# A Helical Minibinder on a Cyanobacterial DUF2949 Protein

The surface covered by this 90-residue minibinder is a mostly helical patch on a DUF2949 domain-containing protein from Cyanobacteriota. Aromatic and aliphatic side chains make up much of the patch, with polar groups among them and a cluster of acidic residues alongside.

Target sequence, which may be one domain of the protein: MQAQFIRFLQEDMEIGAAEIAFAQRLLDKLMPQQSVQDSNLLATILWQYGLVNLKQLDRMFDWLETA

Starting binder sequence: NMTDEEKIVLNLAIIQKYLEKAKDLIEEAKKTASPELIKRIESRKKEIEDAAAELRAAVGTVPAAYVRRKADQLVFVAEFFIPYLEGLLQ

The two are predicted to dock like this:
Amino acid sequence: MQAQFIRFLQEDMEIGAAEIAFAQRLLDKLMPQQSVQDSNLLATILWQYGLVNLKQLDRMFDWLETA
Amino acid sequence: NMTDEEKIVLNLAIIQKYLEKAKDLIEEAKKTASPELIKRIESRKKEIEDAAAELRAAVGTVPAAYVRRKADQLVFVAEFFIPYLEGLLQ
Repeated sequence: MQAQFIRFLQEDMEIGAAEIAFAQRLLDKLMPQQSVQDSNLLATILWQYGLVNLKQLDRMFDWLETA
Repeated sequence: NMTDEEKIVLNLAIIQKYLEKAKDLIEEAKKTASPELIKRIESRKKEIEDAAAELRAAVGTVPAAYVRRKADQLVFVAEFFIPYLEGLLQ
């Protein structure tokens, strides 16, 4: 799930690897026991820091529901 | 056992409460944060507001289960906006 989601972010959403790594590092710092497993929270962090808008976030949620 | 319609109403009220708290936190942040940061977080708040309005408008014309799922997701987004904003004040 997480690895497939990361590929989706890079390939379909065209989010840069550096931006994804930043969000992953922040998630690890804030919630160390959940960071590997919670793609919804990773997506929300991308939105919080302005790396995606809410429409892009909604598309991420749709992907996670169907994957 | 709440119906999907009842859950939608509850979630929209919860989102409204988070938006009111976000407004207070943004007003506090204006004391110290750059104009660029304020513009960004106000845009994030507006995105939540617009999405909530779309869900309210969809009730009765879009299947309730779909609206309920989107409202659940929006509650999650609004909920986690609060600690992000609180972090800016520290």

The binder meets this surface with its second and third helices. From helix 2, Arg44 and Ile48 lie against target Trp47, and Glu47 hydrogen-bonds to it. From helix 3, Phe76, Val77, Phe80, Phe81 and Tyr84 spread over an area that includes target Leu41, Trp47, Tyr49 and Phe61. Binder Lys70 forms salt bridges with target Asp58 and Asp62, while binder Gln73 reaches target Glu65.

All structures and changes in binding described here are computed predictions, not laboratory measurements. Each step makes one substitution in the incumbent, the best design so far, and is judged against it.

## Helix 2 beside target Trp47 and Leu54

The first step is Glu47→Val. In models of the complex, this variant binds less favorably than the incumbent, and the starting design is kept. The binder's glutamate hydrogen-bonds to target Trp47 and to the backbone of target Leu54, and also rests against that leucine. A valine side chain cannot form hydrogen bonds, which may explain the loss, although the variant cannot be placed on the target reliably enough to read its contacts.

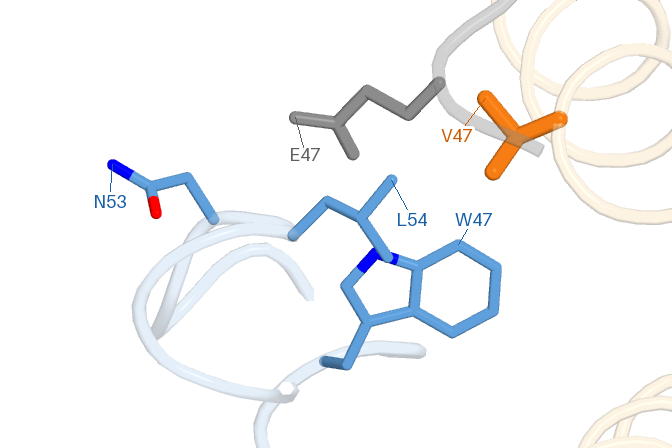
Glu47→Val near target Trp47, Asn53 and Leu54, with the old side chain in gray, the new one in orange and the target's residues in blue. The close-ups each come from a single predicted structure, whose polar contacts are dashed; some don't hold up in repeat predictions, and the text doesn't count them.

## Along the face of helix 3

With Tyr84→Phe in place, the binder is predicted to bind better, and this variant becomes the incumbent. Either ring lies against target Gln48 and Tyr49, and elsewhere binder Arg69 comes into contact with target Glu65. Removing the hydroxyl may spare the cost of partly burying an unpaired polar group, but the unchanged partners at position 84 leave the cause open.

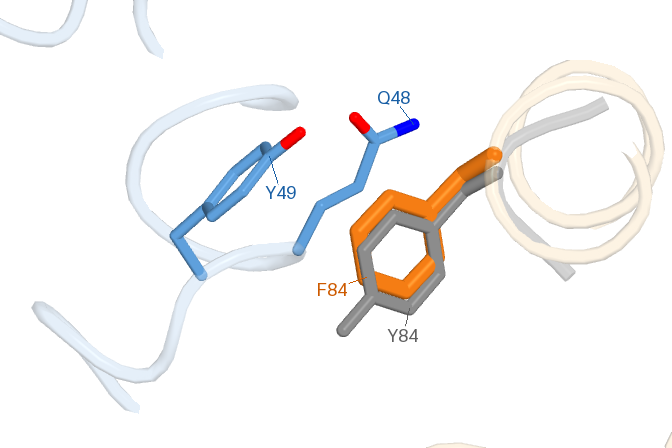
Tyr84→Phe beside target Gln48 and Tyr49.

Gln73→Arg is, by prediction, probably a neutral change, and it is not carried forward. The glutamine touches target Phe61 and hydrogen-bonds to target Glu65. Arginine keeps the ring contact and forms salt bridges with target Asp58, Asp62 and Glu65, while binder Arg69 also pairs with Asp62. Charged groups must shed water and lose mobility to pair, and those costs may cancel the added attraction.

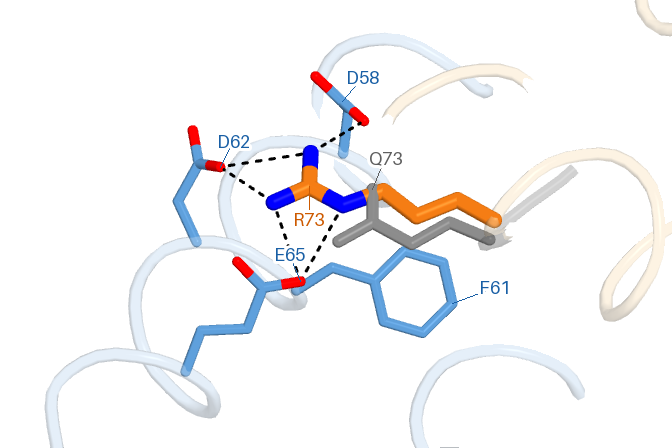
Gln73→Arg with target Asp58, Phe61, Asp62 and Glu65.

One would expect the Arg69→His variant to bind about as tightly as the incumbent, which therefore stays. Arginine lies against target Glu65 and forms a salt bridge with it. Histidine keeps the contact and offers a hydrogen bond instead, while binder Lys70 loses its packing against target Asp58. The kind of polar interaction made from position 69 appears to matter little.

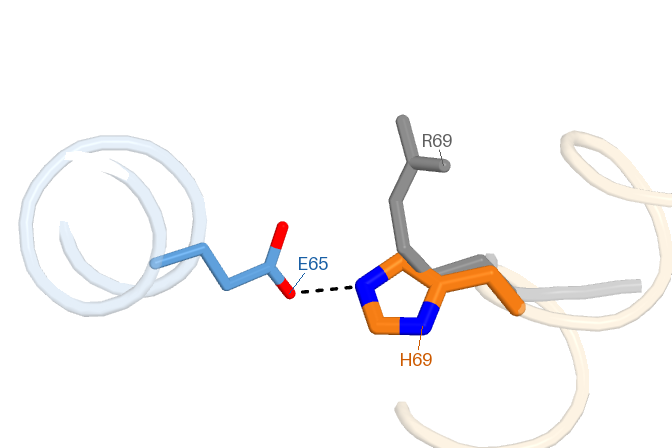
Arg69→His next to target Glu65.

In the modelled complex, the Phe76→Val variant binds far less favorably than the incumbent, and it is discarded. The binder's phenylalanine covers target Asn40, Leu41 and Thr44, whereas the valine variant has no dependable bound arrangement. Both side chains are hydrophobic, so the loss suggests that this site needs the reach and broad face of the ring.

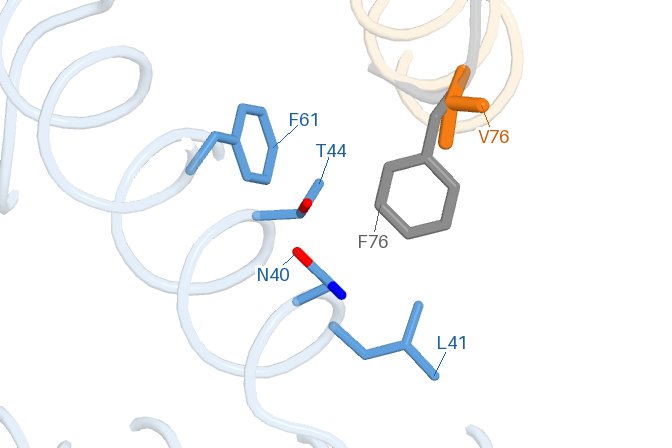
Phe76→Val among target Asn40, Leu41, Thr44 and Phe61.

## Helix 2 from target Trp47 to Asp58

With Arg44→Gln in place, predicted binding is far better, and the variant takes over as incumbent. Arginine simply leans on target Trp47. Glutamine preserves that contact and adds hydrogen bonds to the backbone of target Trp47 and Gln48. Its shorter, neutral side chain ends in an amide that can both donate and accept, which plausibly suits these main-chain groups.

The surrounding interface adjusts as well. Binder Arg40 now meets target Tyr49, binder Glu47 meets target Asn53, and binder Phe80 meets target Thr44, although binder Lys70 gives up its packing on target Asp58. Some of the gain may come from this broader settling.

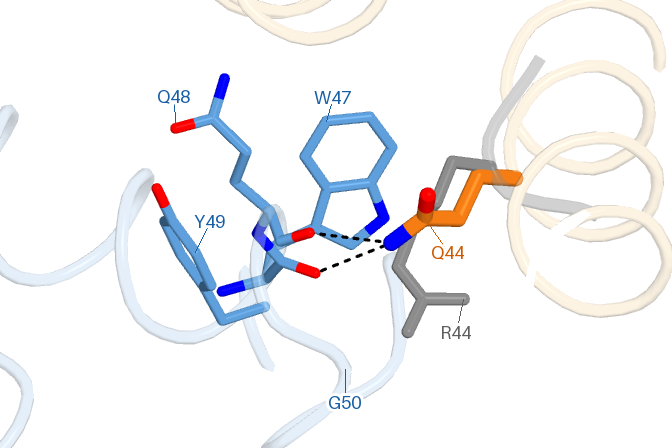
Arg44→Gln alongside target Trp47, Gln48, Tyr49 and Gly50.

Arg40→Lys probably makes a worse binder, according to the prediction, so arginine remains. It lies against the ring of target Tyr49, whereas lysine finds no lasting partner on the target. Since the positive charge is conserved, the likely difference is shape: the flat guanidinium group can rest on an aromatic ring in a way that lysine's small ammonium tip does not reproduce.

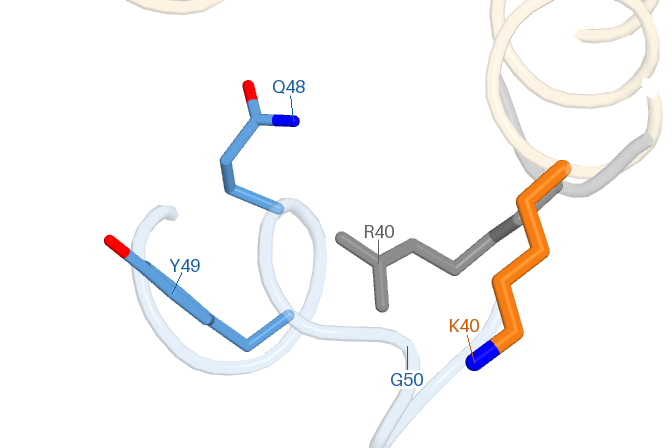
Arg40→Lys near target Gln48, Tyr49 and Gly50.

The Ala51→Phe variant is expected to hold the target about as tightly as the incumbent, and it is not adopted. Alanine only grazes target Leu54. Phenylalanine lies against both Leu54 and Asp58 of the target, and binder Lys70 regains its packing on that aspartate. There is evidently room for a ring, but the benefit of covering a leucine may be offset by shielding a carboxylate from water.

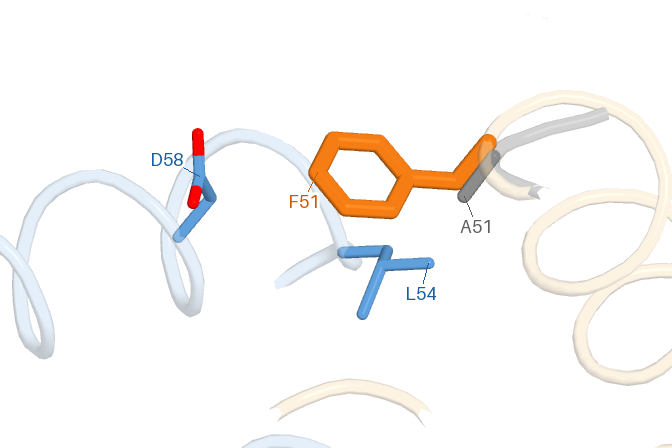
Ala51→Phe beside target Leu54 and Asp58.

## Helix 3 near target Phe61 and its acidic neighbors

When modelled with the target, the Val77→Tyr variant binds far less favorably than the incumbent, and valine is retained. The valine sits among target Trp47, Leu54 and Phe61. Tyrosine keeps the latter two, reaches target Leu57 and hydrogen-bonds to target Asp58, but no longer touches Trp47.

Elsewhere, binder Lys70 loses its salt bridge to target Asp58, and binder Glu47 parts from target Asn53. New contacts from binder Arg69 to target Asp62 and from binder Phe76 to target Phe61 do not make up the difference. A reasonable inference is that the long, polar-tipped ring disturbs a site fitted to a compact nonpolar side chain.

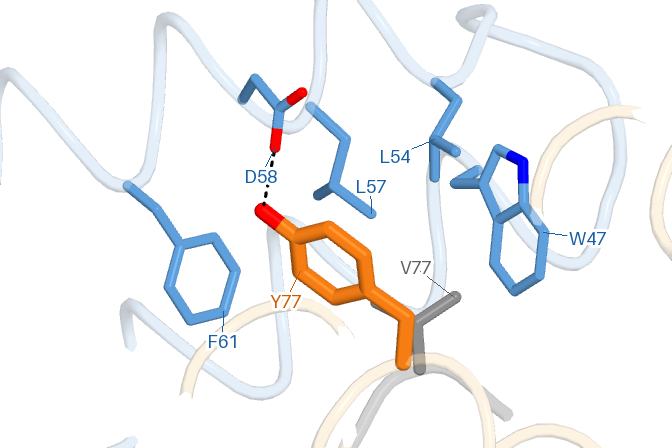
Val77→Tyr among target Trp47, Leu54, Leu57, Asp58 and Phe61.

Arg69→Gly is computed to be probably neutral for binding, and the incumbent stands. The arginine's salt bridge to target Glu65 disappears, and glycine makes no persistent contact in its place. Together with the histidine result, this suggests that the ion pair contributes little, perhaps because water solvates the separated charges about as well.

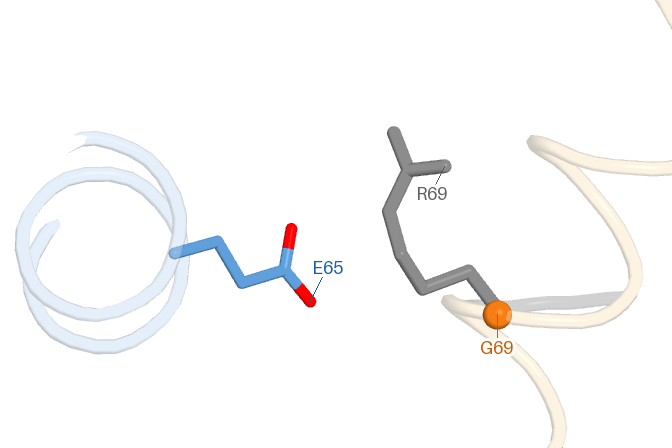
Arg69→Gly opposite target Glu65.

## Around target Trp47, Gln48 and Tyr49

With Glu47→Met in place, the binder is predicted to bind far worse, and the substitution is dropped. In the incumbent, the glutamate rests on target Asn53 and Leu54 while hydrogen-bonding to target Trp47 and the Leu54 backbone. The methionine variant yields no trustworthy placement. Methionine offers comparable length and flexibility but accepts hydrogen bonds poorly, so reach alone seems insufficient here.

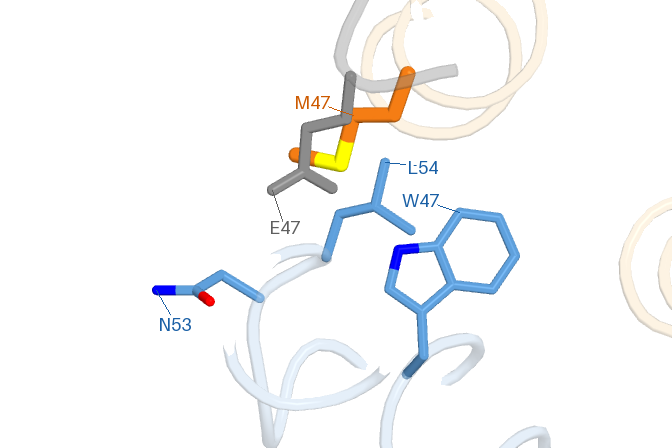
Glu47→Met with target Trp47, Asn53 and Leu54.

Phe84→Leu probably weakens binding, as modelled, and phenylalanine stays. The ring spans target Gln48 and Tyr49, whereas leucine reaches only Gln48, and binder Phe80 also loses its packing against that glutamine. Read alongside the earlier replacement of tyrosine, the result suggests a preference for an aromatic ring that extends to target Tyr49 without carrying a hydroxyl.

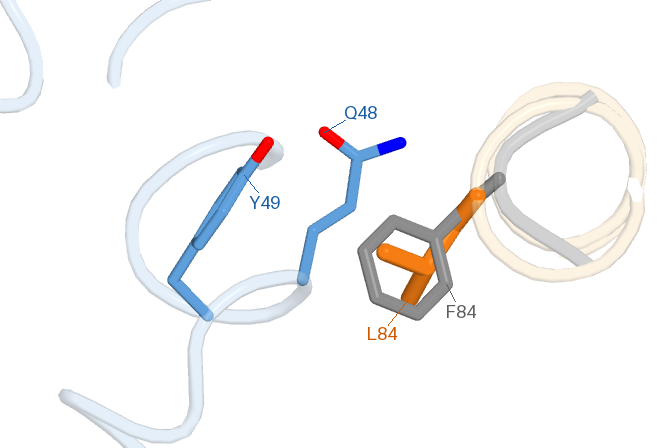
Phe84→Leu beside target Gln48 and Tyr49.

One would expect the Glu47→Thr variant to bind far more weakly than the incumbent, which is unchanged. Its position on the target is too uncertain to show what replaces the glutamate's contacts with target Trp47, Asn53 and Leu54. Threonine can hydrogen-bond, but its short, branched side chain probably cannot link the tryptophan and the leucine backbone as the carboxylate does.

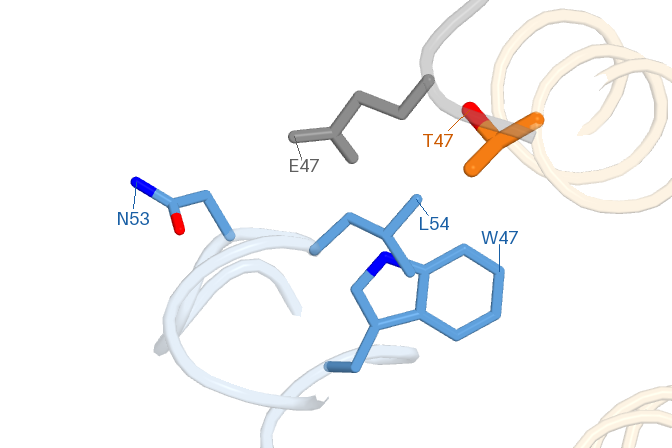
Glu47→Thr near target Trp47, Asn53 and Leu54.

## The middle of helix 3

Phe76→Val is now tried in the incumbent carrying Gln44, and the modelled variant again binds far less favorably and is set aside. Here the phenylalanine covers target Leu41 and Thr44. Valine keeps no stable contact with the target, and binder Phe80 loses its packing on target Gln48. The improvement on helix 2 apparently does not make this ring dispensable.

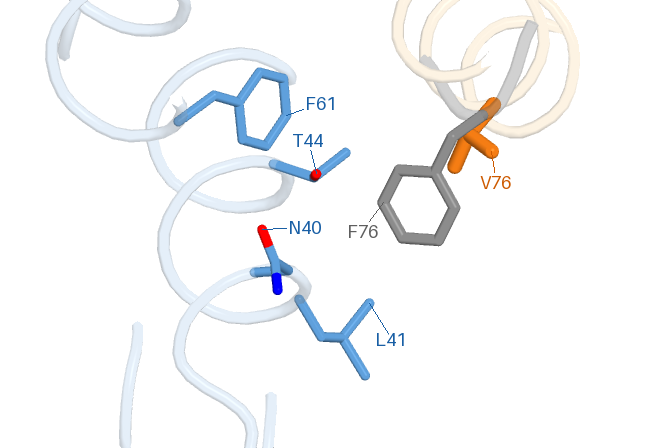
Phe76→Val with target Asn40, Leu41, Thr44 and Phe61.

With Gln73→Phe in place, the binder is predicted to bind better, and the variant becomes the incumbent. The glutamine's hydrogen bond to target Glu65 is lost, but the ring keeps contact with target Phe61 and extends over target Leu54, Leu57 and Asp58. Binder Phe76 gains a contact with Phe61 as binder Val77 loses one, and binder Lys70 settles against Asp58.

Arginine at this position pairs with the nearby acids without a predicted gain. The contrast suggests that position 73 has more to gain by covering the target's nonpolar side chains than by matching its charge.

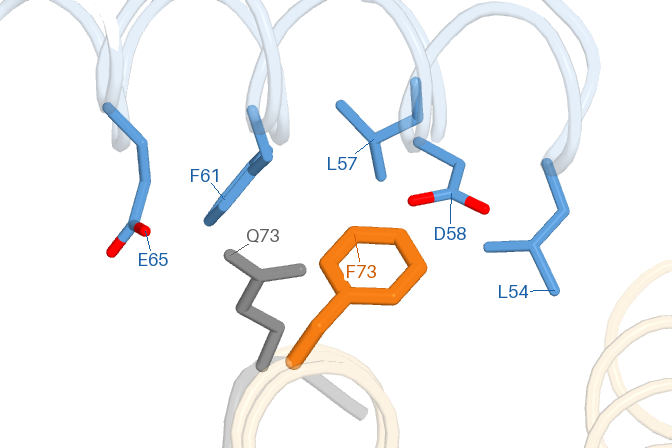
Gln73→Phe among target Leu54, Leu57, Asp58, Phe61 and Glu65.

## The target backbone at Leu54

Glu47→Ser is predicted to give a probably weaker binder, and glutamate is kept. Serine still touches target Leu54, but the hydrogen bonds to its backbone and to target Trp47 are gone, as is the contact with target Asn53. A new salt bridge from binder Arg69 to target Asp62 does not compensate. Valine, methionine, threonine and serine all lack the carboxylate, which is the simplest explanation for their shared decline. The contacts do not explain why the losses differ in size.

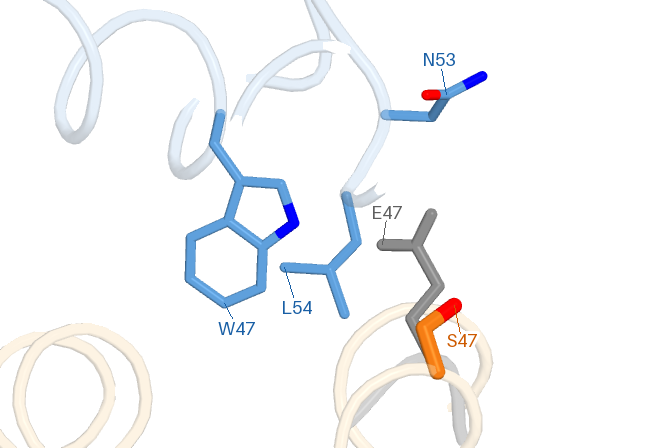
Glu47→Ser beside target Trp47, Asn53 and Leu54.

## The interface as a whole

The best design overall carries Tyr84→Phe, Arg44→Gln and Gln73→Phe. It is predicted to bind far better than the starting design, and its interface is modelled with confidence.

Final binder sequence: NMTDEEKIVLNLAIIQKYLEKAKDLIEEAKKTASPELIKRIESQKKEIEDAAAELRAAVGTVPAAYVRRKADFLVFVAEFFIPFLEGLLQ

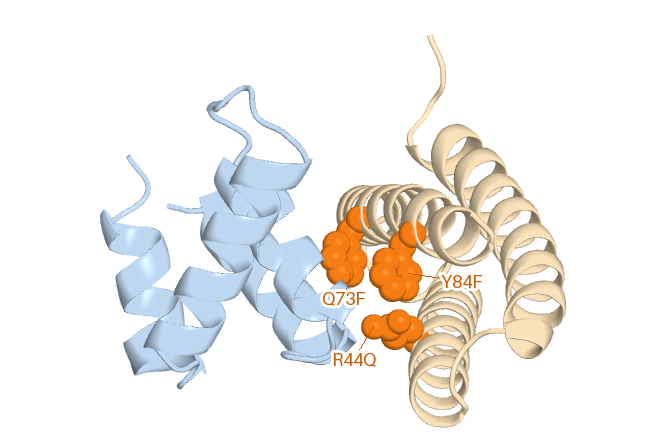
The whole final complex, with the target in pale blue, the binder in pale orange and the changed side chains, Gln44, Phe73 and Phe84, as orange spheres.

On binder helix 2, the predictions favor polar side chains of particular shapes. Glutamate at position 47 links target Trp47 to the Leu54 backbone, and glutamine at 44 engages the backbone of target Trp47 and Gln48. Arginine at 40 lies on target Tyr49 and, in the final complex, also hydrogen-bonds to the Gln48 backbone.

On helix 3, they favor a fitted nonpolar face: phenylalanine at 73 over target Leu54, Leu57 and Phe61, at 76 over target Leu41 and Thr44, and at 84 against target Gln48 and Tyr49, with a compact valine at 77. Binder Ile48, Lys70, Phe80 and Phe81 also contact the target, but their preferences are untested. Positions 51 and 69 tolerate the substitutions tried, and extra salt bridges to the acidic cluster bring no clear predicted benefit. The predictions argue against removing the carboxylate at 47, exchanging arginine for lysine at 40, trading the rings at 76 or 84 for smaller aliphatic groups, and placing a bulky tyrosine at 77.